# Mutations in a nanobody designed against an MmcB family protein

The target was an MmcB family DNA repair protein from Pseudomonadota, possibly a single domain of it.

Target sequence: MTAMPLSRPDITALLARGVTRMLSEHGLAPILEVPLANGRRADVMAITASGEIWIVETKSCEADYSCDAKWPEYVEFCDRFFFGVTEEFPRELIPEDAGLIVADGFGGAILRESPLRPLVGARRKAVTLLFARLAALRLTQL

Starting nanobody, numbered sequentially along the chain: QVQLQESGGGLVQAGGSLRLSCAASGSISSIKRGGWYRQAPGKQREFVAISMRKTIYYAGSVKGRFTISRDNAKNTVYLQMNSLEPEDTAVYYCNVGIDYERYWGQGTQVTVSA

All structures and effects on binding below are estimates from a structure prediction model, and none was measured.

(1) Thr55Lys altered CDR2 of the starting nanobody, whose pose was too uncertain to assign Thr55 any contacts. The variant ranked better and became the current lead. Lys55 made a backbone hydrogen bond to target Glu87 but lay near the like-charged target Arg91, so charge pairing did not readily explain the gain.

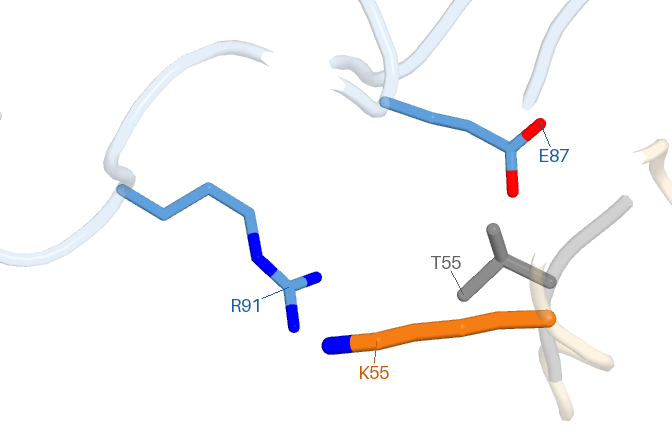
Thr55Lys beside target Glu87 and Arg91, with the old side chain gray, the new one orange and target residues blue. Here and below, any dashes link polar atoms that lie close in one sampled model; only those that persist from model to model count as bonds in the text.

(2) Arg33His replaced a CDR1 arginine that formed a salt bridge with target Asp104 and lay against Phe106. Predicted affinity was higher, and the mutation was carried forward. His33 hydrogen-bonded to Asp104 and touched both Phe106 and Gly107, while binder Arg53 exchanged target Glu87 and Glu88 for Phe106. A compact ring probably suited this loop better than a long, charged chain.

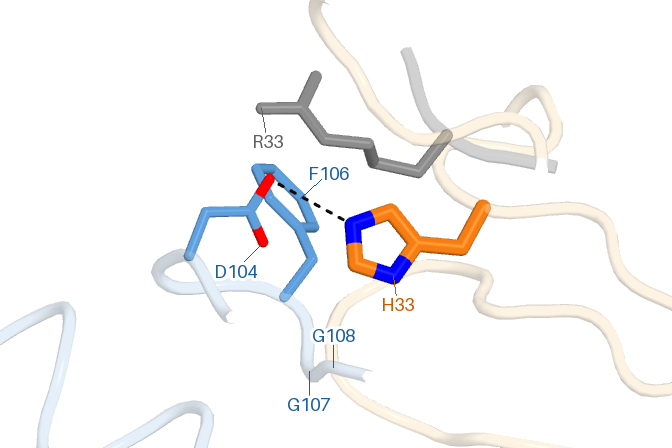
Arg33His with target Asp104, Phe106, Gly107 and Gly108.

(3) Tyr57Asn shortened a CDR2 residue that hydrogen-bonded to target Glu87 and also rested on Arg91, Val102 and Leu111. It underperformed the current lead in silico. Asn57 hydrogen-bonded to Arg91 but packed only against Leu111, suggesting that a small amide could not replace the ring's broad coverage.

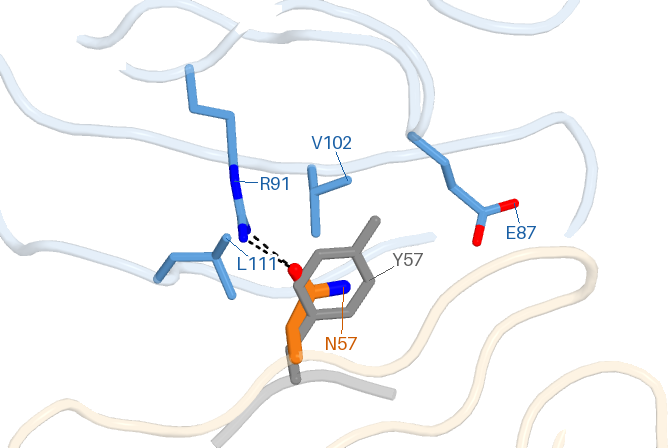
Tyr57Asn with target Glu87, Arg91, Val102 and Leu111.

(4) Arg53Leu + Glu101Trp + Arg102Trp removed three charges. Arg53 in CDR2 had touched target Phe106, while Glu101 and Arg102 in CDR3 had formed salt bridges with target Arg21 and Glu25, respectively. The combination ranked worse. Leu53 met target Asp104 and Phe106, Trp101 found no stable partner, and Trp102 lay against Glu25 and Gly107 and hydrogen-bonded to the Phe106 backbone. Losing both salt bridges was a plausible cause, although no mutation could be blamed individually.

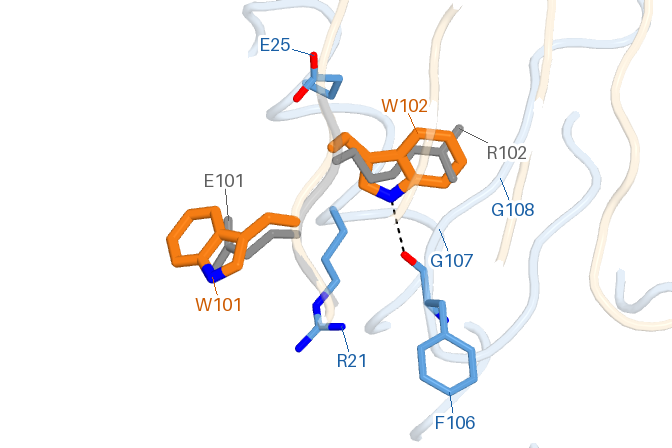
Glu101Trp and Arg102Trp with target Arg21, Glu25, Phe106, Gly107 and Gly108.

(5) Lys54Arg kept the charge of a CDR2 residue that packed against target Glu87 and Glu88, with a backbone hydrogen bond to the first and a salt bridge to the second. Predicted affinity was lower. Arg54 made the same contacts, which left the decline unexplained.

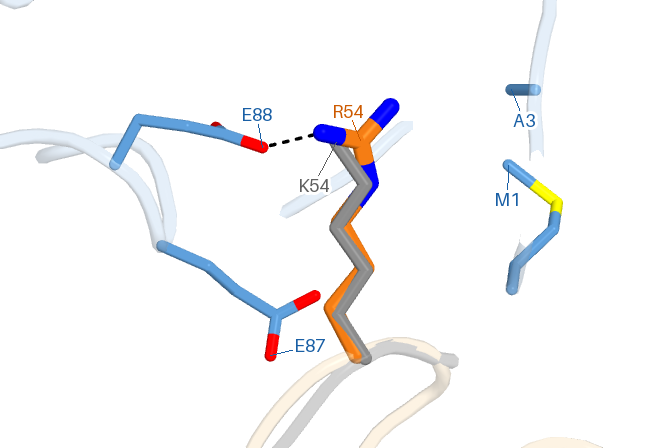
Lys54Arg with target Met1, Ala3, Glu87 and Glu88.

(6) Tyr100Asp removed a CDR3 ring from target Arg21, Gly105 and Phe106, at a position that also made a backbone hydrogen bond to Arg21. This variant outperformed the current lead in silico and replaced it. Asp100 formed a salt bridge with Arg21, which presumably outweighed the lost packing in this pose.

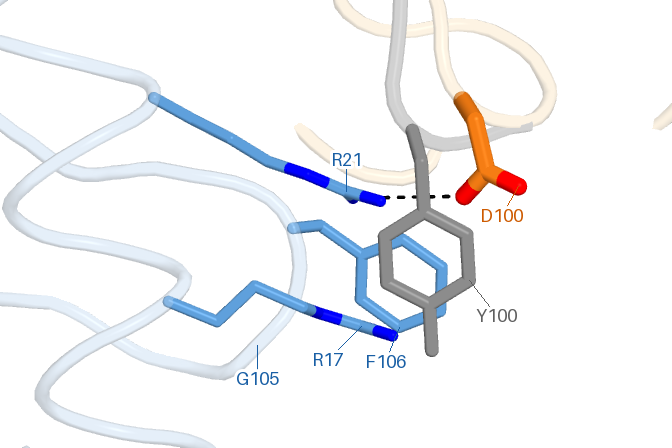
Tyr100Asp with target Arg17, Arg21, Gly105 and Phe106.

(7) Lys54Asn put a neutral amide in place of the lysine that touched target Glu87 and paired with Glu88. The variant ranked worse. Asn54 added a hydrogen bond to Glu87 but lost Glu88, and binder Tyr57 lost its own bond to Glu87. The missing charge may have mattered, though the arginine result showed that charge alone was insufficient.

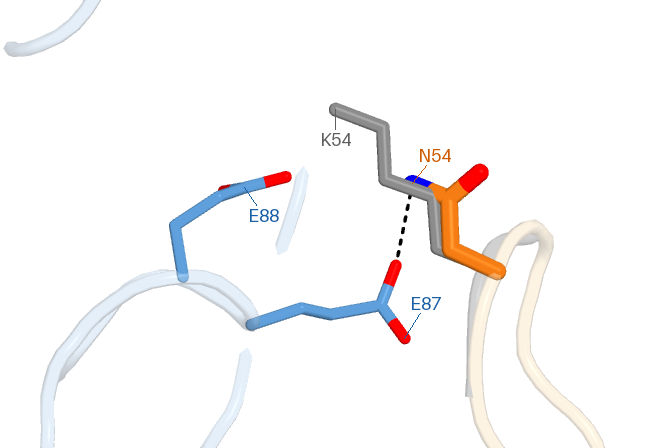
Lys54Asn with target Glu87 and Glu88.

(8) Arg102Pro replaced the CDR3 arginine that formed a salt bridge with target Glu25. Predicted affinity was far lower. Pro102 still touched Glu25 without pairing with it, and binder His33 and Tyr57 lost their hydrogen bonds to target Asp104 and Glu87. Proline probably both removed a useful charge and constrained the loop, disturbing distant contacts.

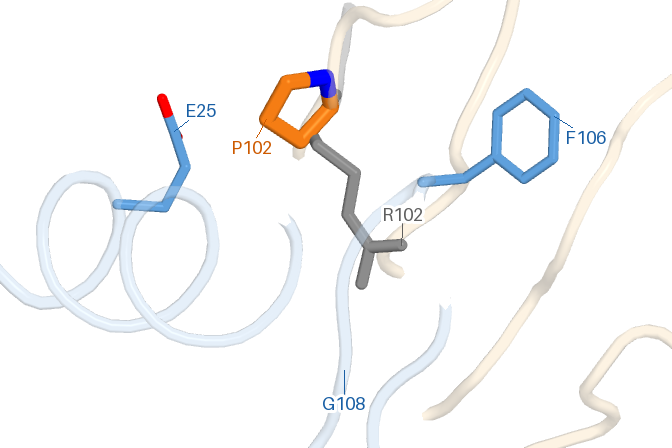
Arg102Pro with target Glu25, Phe106 and Gly108.

(9) Tyr57Trp + Asp100Phe + Arg102Ser changed the tyrosine spanning target Glu87, Arg91, Val102 and Leu111, along with the CDR3 partners of target Arg21 and Glu25. In silico, it underperformed by a wide margin. Trp57 retained only Val102 and Leu111, Phe100 met Leu14 and Phe106 and made a backbone hydrogen bond to Arg21, and Ser102 scarcely reached the target. Several lost polar interactions probably contributed, but their effects could not be separated.

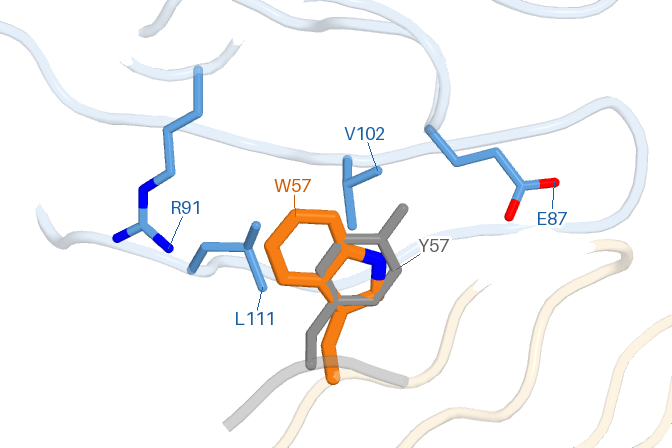
Tyr57Trp with target Glu87, Arg91, Val102 and Leu111.

(10) Arg53Tyr introduced a ring at the CDR2 position resting on target Phe106. It ranked worse than the current lead. Tyr53 left Phe106 and only grazed target Glu87 and Asp104, so the flexible, positive arginine apparently suited these acidic surroundings better.

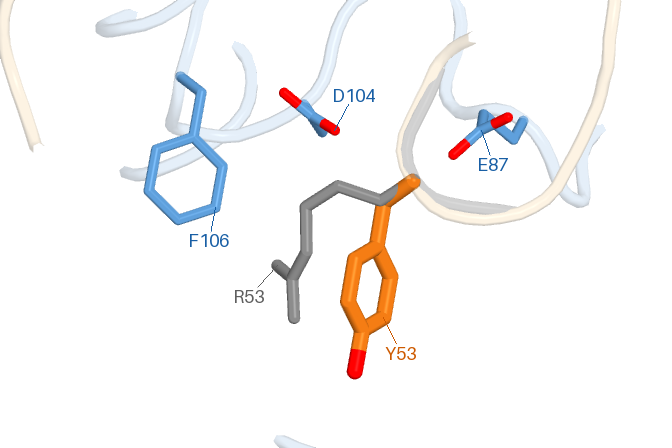
Arg53Tyr with target Glu87, Asp104 and Phe106.

(11) Lys55Thr + Asn95Tyr + Asp100Tyr restored two original residues and added a tyrosine at the base of CDR3. Lys55 had hydrogen-bonded to target Glu87 and Asn95 to Glu25, while Asp100 had paired with Arg21. Predicted affinity was higher, making this the current lead. The pose shifted: Thr55 hydrogen-bonded to target Glu87 and Arg91, and Tyr100 reached Pro9 and Leu14, with a backbone hydrogen bond to Arg17. Tyr95 only brushed target Phe106, Gly107 and Gly108, but framework Tyr37 and Arg45 now engaged Glu25. The new pose may have suited the restored residues, although no single mutation could be credited.

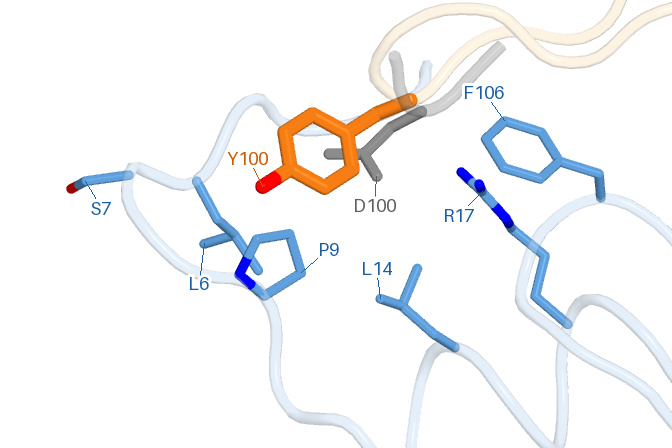
Asp100Tyr with target Leu6, Ser7, Pro9, Leu14, Arg17 and Phe106, with the old binder laid onto the new pose.

(12) Met52Phe altered a CDR2 residue nestled against target Glu87, Val102, Ala103 and Asp104. The variant ranked far worse. Phe52 touched the same residues, but binder Lys54 no longer packed against Glu87, and Thr55 lost its bond to target Arg91. The rigid ring probably displaced neighbors that flexible methionine had accommodated.

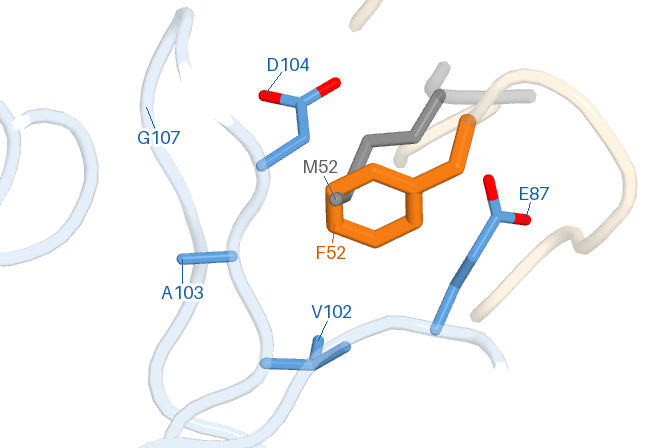
Met52Phe with target Glu87, Val102, Ala103, Asp104 and Gly107.

(13) Under His33Lys, lysine replaced the CDR1 ring that hydrogen-bonded to target Asp104 and lay against Phe106 and Gly107. Predicted affinity was much lower, and no reliable pose emerged from which to read contacts. Together with the earlier arginine comparison, this suggested that histidine's shape mattered more than a positive charge facing Asp104.

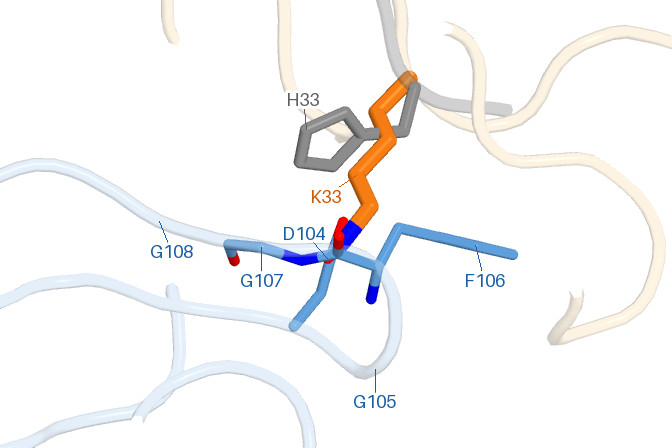
His33Lys with target Asp104, Gly105, Phe106, Gly107 and Gly108, with the variant laid onto the earlier design's pose.

(14) Ile50Val trimmed a CDR2 side chain resting on target Gly108. The ranking was essentially unchanged, and the current lead was kept. Val50 only grazed target Ala109, while binder Tyr57 gained contact with Ala109 and Tyr37 hydrogen-bonded to target His26, perhaps offsetting the small loss.

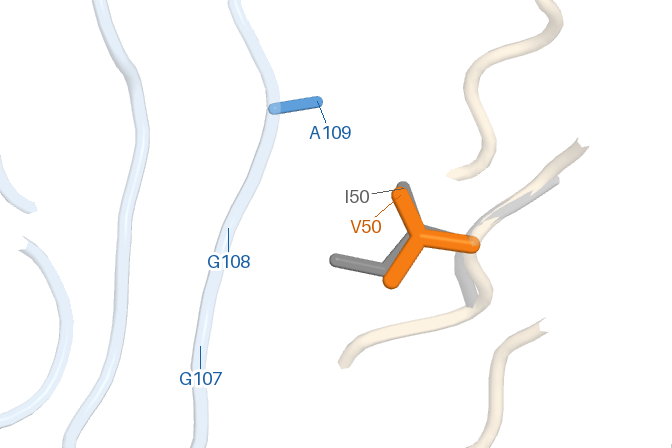
Ile50Val with target Gly107, Gly108 and Ala109.

(15) Ile98Leu moved a methyl branch on a CDR3 residue that made only glancing contact with target Phe106. It underperformed heavily in silico. Leu98 was equally peripheral, but the pose shifted, and framework Tyr37 and Arg45 lost their contacts with target Glu25. Isoleucine may have supported the loop's shape, since its direct contacts did not explain the effect.

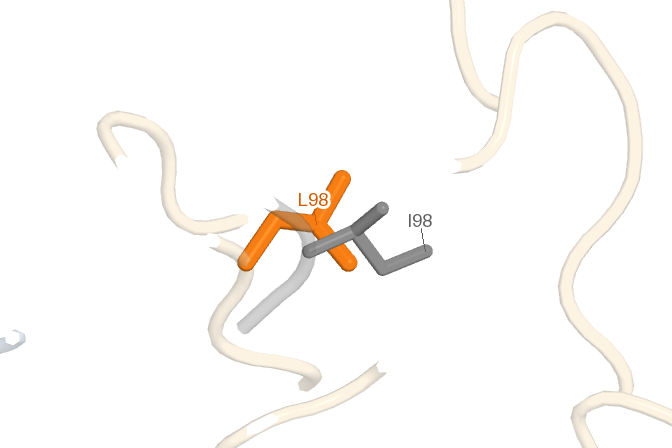
Ile98Leu, with the old binder laid onto the new pose and no target residue close enough to be drawn.

Variant 11 was the best design overall. It ranked far better than the start and had a confidently predicted interface, yet differed only by Arg33His + Asn95Tyr.

Final sequence: QVQLQESGGGLVQAGGSLRLSCAASGSISSIKHGGWYRQAPGKQREFVAISMRKTIYYAGSVKGRFTISRDNAKNTVYLQMNSLEPEDTAVYYCYVGIDYERYWGQGTQVTVSA

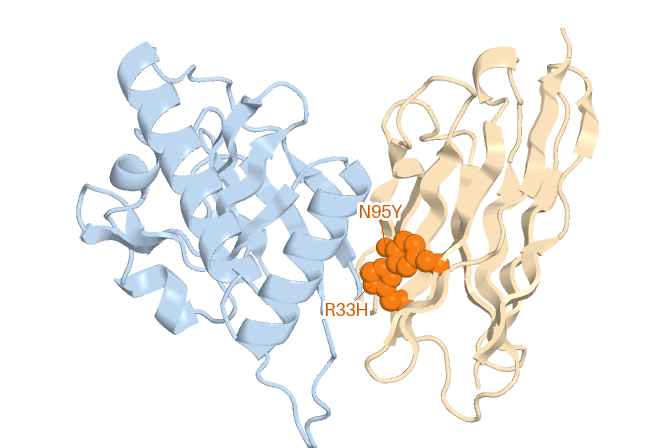
The final complex, with the target pale blue, the binder pale orange and side chains that differ from the start as orange spheres.

The predictions favored a binder that gripped three parts of this target. Around target Val102 to Leu111, they favored histidine at binder position 33 for Asp104 and Phe106, flexible methionine at 52 and tyrosine at 57, with either isoleucine or valine at 50. At target Glu87, Glu88 and Arg91, they favored Arg53, Lys54 and hydrogen bonds from the CDR2 backbone and Thr55. Along the target helix, binder Arg102 and Arg45 supplied positive charge to Glu25, with Tyr37 and Trp104 packed beside it. The preferred residues at binder positions 55 and 100 appeared to depend on the pose, and the best design combined Thr55 and Tyr100 with Tyr95. The predictions argued against long cations at 33, rings at 52 or 53, a small amide at 57, and replacing Arg102. Even the conservative Lys54Arg and Ile98Leu lowered predicted affinity.